The target was a nucleotidyltransferase, or possibly one domain of it, from an unclassified Nitratiruptor.

Target sequence: MQQIIDTIVERFKNDSYLIILFGSYAAHKQHRDSNLDIYIVTKDNIFPNNWTQKSQIYLKYARKISDLQKIIPIDLIVHTQPMYKKFVELQSSFSKKIFQQGIVLWDAKLHKSG

Starting antibody Fv: VH: EVKLQQSGAELARPGTSVKLSCKASGYTSGPYYLQWIKQRPGQGLEWIGAVQLLFGSTRFSQKFKGKATLTADKSSSTAYMQLSSLSSEDSAVYFCARGLSRYAKYLGPKFHYWGQGTSVTVSA VL: DIVMTQSQKFMSTSIGDRVSITCKASQNINSFLAWYQQKPGQSPKLLIYSASNRATGVPDRFIGSESGTDFTLTISNMQSEDLADYFCQQIYSRTYAFGAGTKLELK

Modelled complex:
Amino acid sequence: MQQIIDTIVERFKNDSYLIILFGSYAAHKQHRDSNLDIYIVTKDNIFPNNWTQKSQIYLKYARKISDLQKIIPIDLIVHTQPMYKKFVELQSSFSKKIFQQGIVLWDAKLHKSG
Amino acid sequence: EVKLQQSGAELARPGTSVKLSCKASGYTSGPYYLQWIKQRPGQGLEWIGAVQLLFGSTRFSQKFKGKATLTADKSSSTAYMQLSSLSSEDSAVYFCARGLSRYAKYLGPKFHYWGQGTSVTVSA
Amino acid sequence: DIVMTQSQKFMSTSIGDRVSITCKASQNINSFLAWYQQKPGQSPKLLIYSASNRATGVPDRFIGSESGTDFTLTISNMQSEDLADYFCQQIYSRTYAFGAGTKLELK
Repeated sequence: MQQIIDTIVERFKNDSYLIILFGSYAAHKQHRDSNLDIYIVTKDNIFPNNWTQKSQIYLKYARKISDLQKIIPIDLIVHTQPMYKKFVELQSSFSKKIFQQGIVLWDAKLHKSG
Repeated sequence: EVKLQQSGAELARPGTSVKLSCKASGYTSGPYYLQWIKQRPGQGLEWIGAVQLLFGSTRFSQKFKGKATLTADKSSSTAYMQLSSLSSEDSAVYFCARGLSRYAKYLGPKFHYWGQGTSVTVSA
Repeated sequence: DIVMTQSQKFMSTSIGDRVSITCKASQNINSFLAWYQQKPGQSPKLLIYSASNRATGVPDRFIGSESGTDFTLTISNMQSEDLADYFCQQIYSRTYAFGAGTKLELK
């Protein structure tokens, strides 16, 4: 498990502001059929206007881990920065699952001043 | 860079309350917890609890439920801890710290910071 | 709650010696354990995270290891600046816990 998480972070870190592990693996409640749940905030500053733009943002990340999908099912949620801001403001049960109970794996702002 | 600045020393009488502050400067917009830790003179570290600046959610050690109240003001990036019904057992240095992640190796050296501590003295 | 036990309150040692400080968890915490150093009048400083990973700037003489629920901080070639209090902390659960600490002193 740690090696899969290491691989995900290494592949996504240069394009991402934030990478969060959430769901059962973050809560120590996983079973053999559990998906690995990953939330990504991209460095993009656009709000997609349609399904095509949204899908292109998602597919940029999904293609980078297609080999890992053979090892473990991975659920990706990919947000741009404006999408992230709105998602935080919603304070829905789902956003709280990610932001209150998730584990930050990568934060680009912590690496800028080096 | 992240800095945690804690409020000044407190002198209080038994049975009263004090409110300590911890102001985060630098990067404060992420889903991070600020932890509170108690240390009596010559004693070890006790984890009190944590508060998230982003949502205000809290976590507590069972020992400190009812003793400590944790709040956050997102607009000022400040976490607060109120200690109630003070006794001599509450005389200690209280630290705030940015929470350590299980996966800290990717977060860099700036992830984990401690405040300077606030001394609370409870005397009759 | 997860209890972290540091059975050694005090350890006497000499410059150049190899010193091992132990910490035992009351349940399996995997590798989610940190070690801190604290000198008098200072805030604690992170030494080791994830049981064995040294924090930035920590000398390579500090070695973290684990076996089951037993965790060890080893200081090879002890230096005078290593005289301090040492604490373990579990970071497995969302309600963290510290060990009681071990004070390292000169003989």

The site combined a hydrophobic strand surface around Ile103 and Val104 with neighbouring helices and a loop carrying His28. Below, H: and L: mark the antibody's heavy and light chains, each numbered sequentially, and unprefixed residues belong to the target. Every structure and binding effect here was computed, not measured.

Following H:Arg102→Ile and H:Lys105→Asn, the complex showed greatly impaired predicted binding. In CDR-H3, the arginine had hydrogen-bonded to His28 and the Ala26 backbone, while the lysine formed a salt bridge with Asp6. The candidate could not be placed reliably, perhaps because isoleucine lacks side-chain donors and asparagine lacks charge.

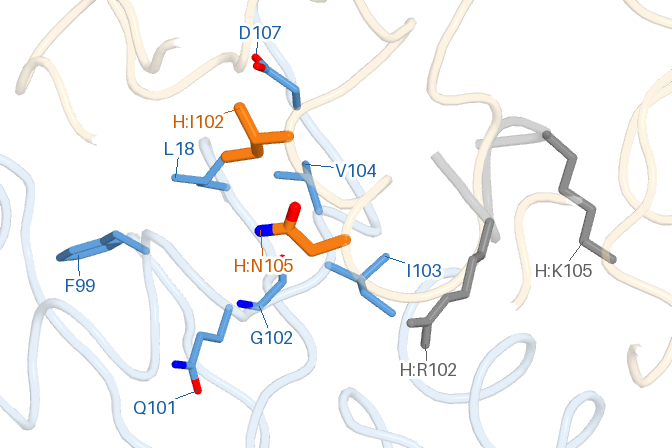
H:Arg102→Ile and H:Lys105→Asn are overlaid on the earlier pose near Ile103 and Val104, with old side chains gray, new ones orange and target residues blue. The close-ups each come from a single predicted structure, whose polar contacts are dashed; the text follows the consensus of the predictions, so the two can differ.

By the model's reckoning, the H:Ser57→Phe and L:Arg94→Thr variant was a stronger binder than the starting design. In CDR-H2, serine had touched only Gln100, whereas phenylalanine also reached Lys96. That broader packing may have outweighed the losses: threonine gave up the arginine's contacts with Gln101, and H:Gln52 and H:Phe55 stopped packing against Gln100. Both substitutions were kept.

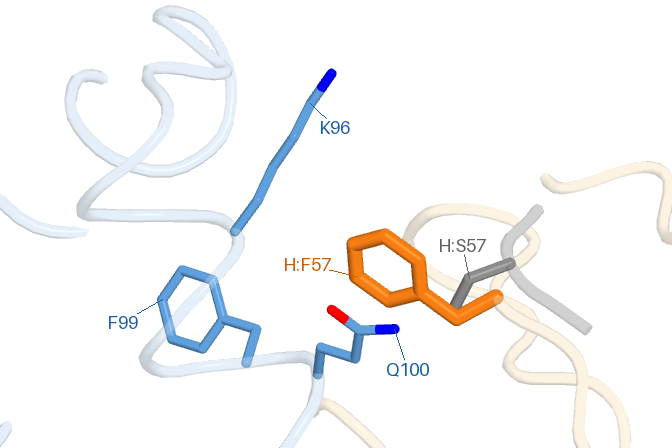
H:Ser57→Phe is shown with Lys96, Phe99 and Gln100.

Carrying H:Tyr32→Gln and H:Tyr103→Leu, the binder was expected to attach far less firmly than the best design so far. H:Tyr32, in CDR-H1, had rested on Val104 and hydrogen-bonded to Asp107, while H:Tyr103 lay against Gln2, Ile5, Leu21, Ile103 and Leu105. No dependable pose emerged, possibly because two broad rings were removed.

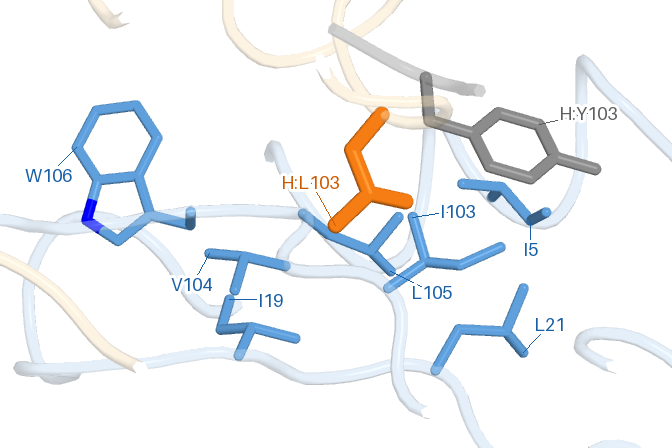
H:Tyr103→Leu is overlaid on the earlier pose beside Ile5, Leu21 and Leu105.

The H:Tyr103→Leu and H:Tyr106→Ile variant, set against the best design so far, was a much weaker predicted binder. H:Tyr106 had packed along Ile5, Asp6 and Val9 and hydrogen-bonded to Gln2 and Asp6. The new placement was uncertain, but aliphatic side chains offer neither tyrosine's flat face nor its hydroxyl.

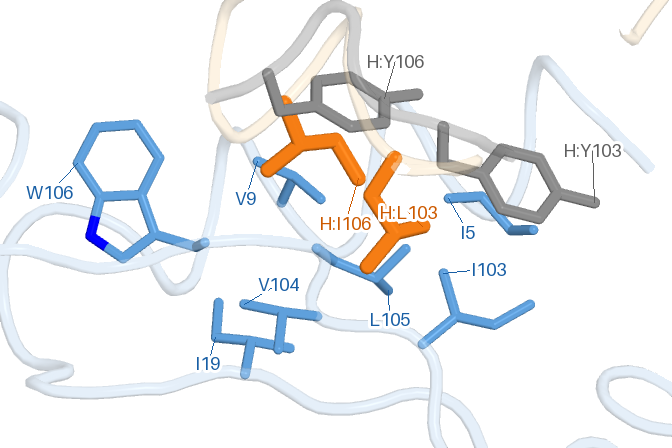
H:Tyr103→Leu and H:Tyr106→Ile are overlaid on the earlier pose near Ile5, Val9 and Leu105.

Once H:Phe57→Asn and H:Arg102→Gly were introduced, the modelled interaction weakened sharply, leaving no trustworthy pose. Asparagine probably covered Lys96 and Gln100 less well than the ring, and glycine had no side chain to reach Ala26 or His28.

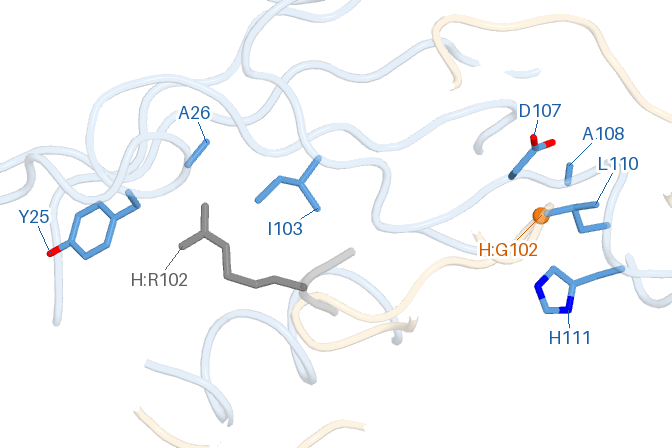
H:Arg102→Gly is overlaid on the earlier pose near Tyr25, Ala26 and Ile103.

Following H:Ser101→Gly and H:Tyr106→Lys, predicted binding was severely impaired. The serine had only grazed Ile103, while the tyrosine had lain along the Asp6 helix. Lysine might seem suited to that aspartate, yet the candidate found no convincing position. Lost ring packing or a looser CDR-H3 could have been responsible.

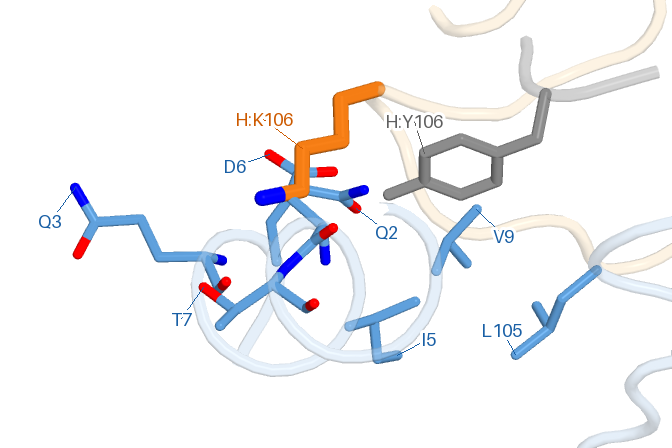
H:Tyr106→Lys is overlaid on the earlier pose beside Ile5, Asp6 and Val9.

By the model's reckoning, the H:Tyr32→Gly and H:Tyr103→Phe variant bound far more weakly than the best design so far, and its placement was unreliable. Glycine removed the side chain that met Val104 and Asp107. Phenylalanine removed only a hydroxyl, but its own effect could not be separated.

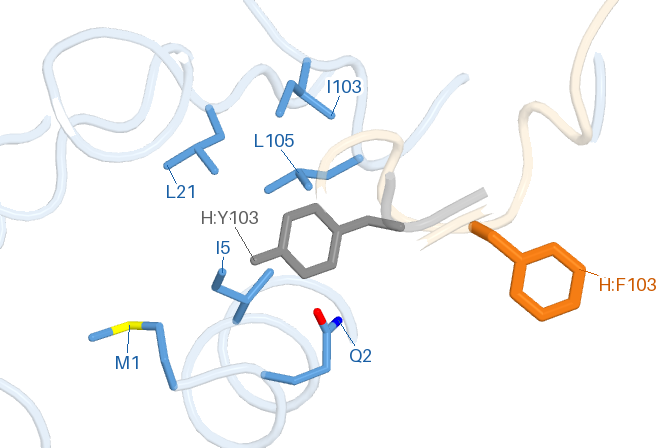
H:Tyr103→Phe is shown with Gln2, Ile5, Leu21 and Leu105.

Carrying H:Ser29→Val and H:Arg102→Tyr, the binder was predicted to hold much less firmly, with no well-defined pose. The serine had bonded to Tyr84 through its backbone, which valine could in principle also do. Suspicion therefore fell on tyrosine, which lacks the arginine's flexibility and multiple donors for Ala26 and His28.

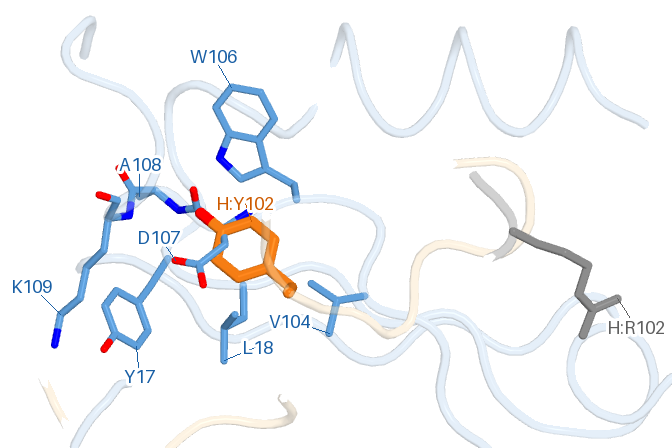
H:Arg102→Tyr is overlaid on the earlier pose near Val104, Trp106 and Asp107.

The H:Tyr32→Trp and L:Tyr92→Asn variant, set against the best design so far, was a far weaker computed binder. Tryptophan kept the Val104 contact and Asp107 hydrogen bond, trading packing on Asp107 for Leu110. In CDR-L3, however, tyrosine had packed against and hydrogen-bonded to His28, which asparagine scarcely reached. H:Tyr106 also lost its bond to Gln2. The His28 loss seemed the likeliest cause.

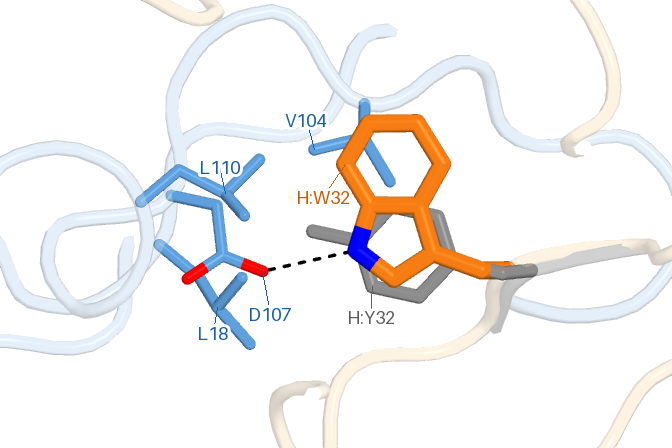
H:Tyr32→Trp is shown with Val104, Asp107 and Leu110.

Once H:Lys110→Trp and L:Tyr92→Leu were introduced, the predicted interaction weakened greatly and the pose became uncertain. The CDR-H3 lysine had merely brushed Leu110 and Lys112. Tryptophan may have crowded that edge, while leucine lacked the ring that had met His28.

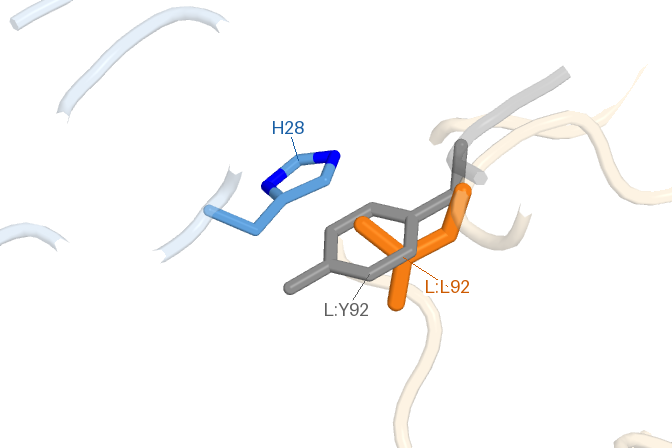
L:Tyr92→Leu is overlaid on the earlier pose beside His28.

Following H:Tyr32→His and H:Lys110→Phe, the complex showed heavily impaired modelled binding and no settled arrangement. The shorter histidine may not have spanned Val104 and Asp107, and phenylalanine again put a ring where lysine had made only glancing contact.

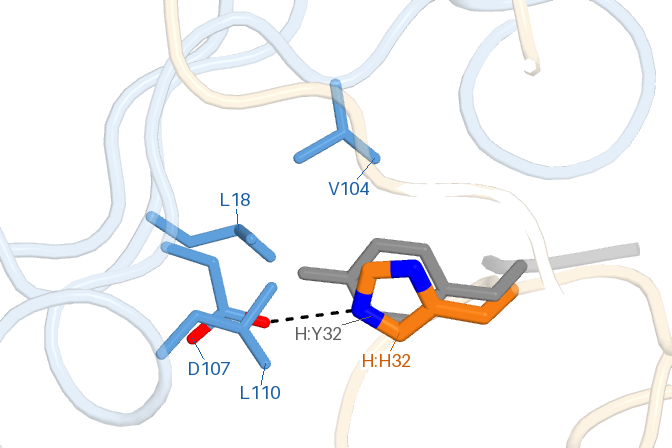
H:Tyr32→His is shown with Val104, Asp107 and Leu110.

By the model's reckoning, the H:Thr28→Arg and H:Tyr106→Phe variant was much weaker than the best design so far and could not be positioned reliably. Threonine had grazed Lys109, which could repel an arginine. Phenylalanine kept the ring but lacked a hydroxyl to bond with the Asp6 helix.

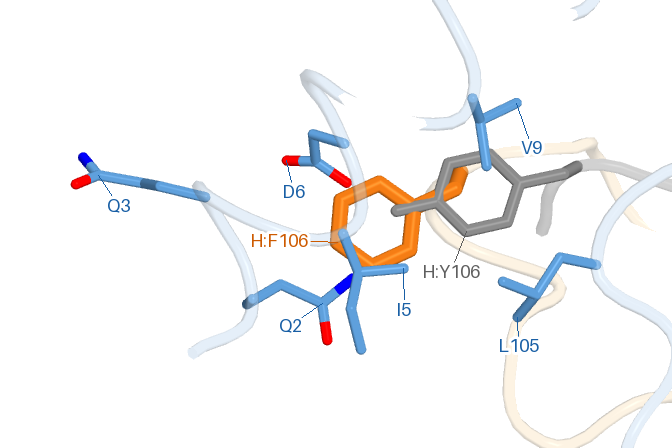
H:Tyr106→Phe is overlaid on the earlier pose beside Gln2, Asp6 and Val9.

Carrying H:Phe57→Leu and L:Tyr92→Ser, the binder was expected to attach far less firmly. Its pose was unresolved, but smaller side chains would plausibly cover less of Lys96 and Gln100 on one side and His28 on the other.

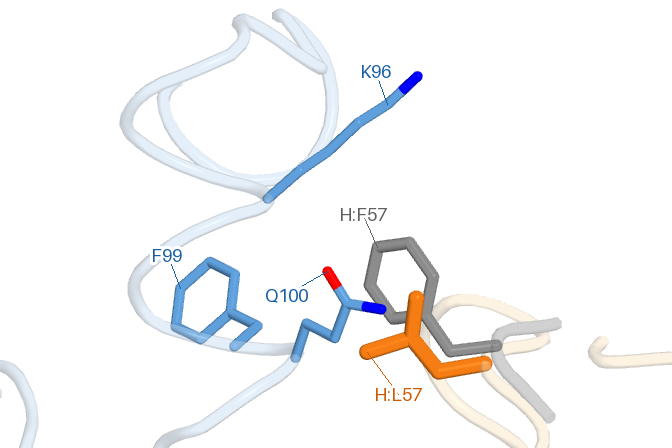
H:Phe57→Leu is overlaid on the earlier pose beside Lys96, Phe99 and Gln100.

The H:Ser29→Asp and H:Ser101→Val variant, set against the best design so far, was a stronger predicted binder. Aspartate kept the backbone bond to Tyr84 and added packing and a hydrogen bond with Tyr17. Valine packed against Ile103, which serine had only skimmed. H:Tyr106 gained contact with Glu10 but lost its Gln2 bond. Both substitutions appeared to suit their neighbours, and they were kept together.

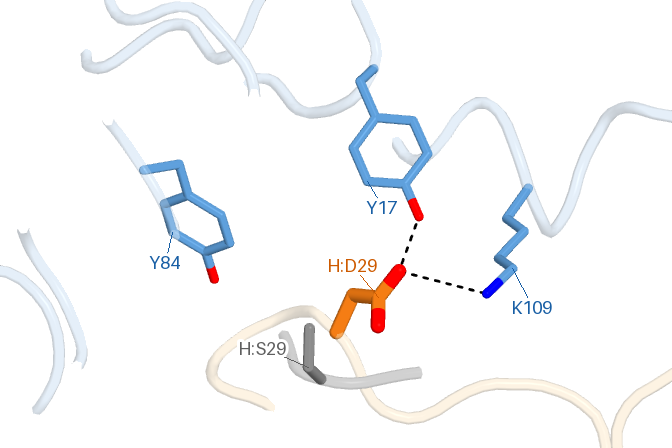
H:Ser29→Asp is shown with Tyr17, Tyr84 and Lys109.

Once H:Arg102→Gln and H:Phe111→Leu were introduced, the computed interaction weakened drastically. Neither new residue held a stable contact, so the arginine's hold on Ala26, His28 and Ile103 disappeared, as did the ring's packing on Leu110 and His111. H:Asp29 also left Tyr17. A new contact between L:Phe32 and His28 apparently could not compensate.

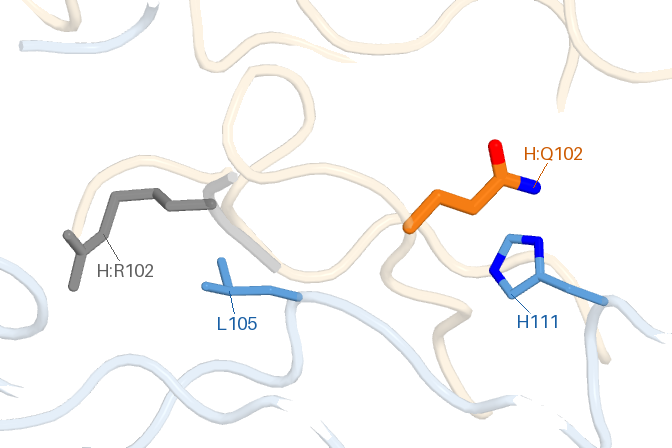
H:Arg102→Gln is shown near Leu105 and His111, with the earlier binder overlaid on the new pose.

The best design overall carried H:Ser29→Asp, H:Ser57→Phe, H:Ser101→Val and L:Arg94→Thr. It was predicted to bind far better than the start, with a moderately confident interface.

Final sequence: VH: EVKLQQSGAELARPGTSVKLSCKASGYTDGPYYLQWIKQRPGQGLEWIGAVQLLFGFTRFSQKFKGKATLTADKSSSTAYMQLSSLSSEDSAVYFCARGLVRYAKYLGPKFHYWGQGTSVTVSA VL: DIVMTQSQKFMSTSIGDRVSITCKASQNINSFLAWYQQKPGQSPKLLIYSASNRATGVPDRFIGSESGTDFTLTISNMQSEDLADYFCQQIYSTTYAFGAGTKLELK

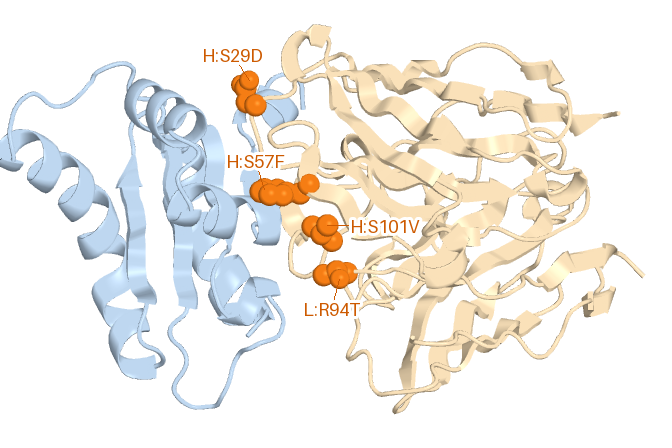
The whole final complex is shown with the target pale blue, the binder pale orange and changed side chains as orange spheres.

Because substitutions came in pairs, each position's role remained an inference. The predictions favored arginine at H:102 for Ala26 and His28, and tyrosine at L:92, also for His28. They favored tyrosines at H:32 for Val104 and Asp107, at H:103 for Ile5 and Leu21, and at H:106 for the Asp6 helix, alongside the H:Lys105 salt bridge and H:Phe111 packing.

Predicted gains came with replacing small serines by side chains that matched their neighbours: a hydrogen-bond acceptor at H:29 for Tyr17, a ring at H:57 for Lys96 and Gln100, and a compact hydrophobe at H:101 for Ile103. The models argued against replacing H:Arg102, removing the interface tyrosines' rings or hydroxyls, shrinking H:Phe57, or placing aromatic bulk at H:110.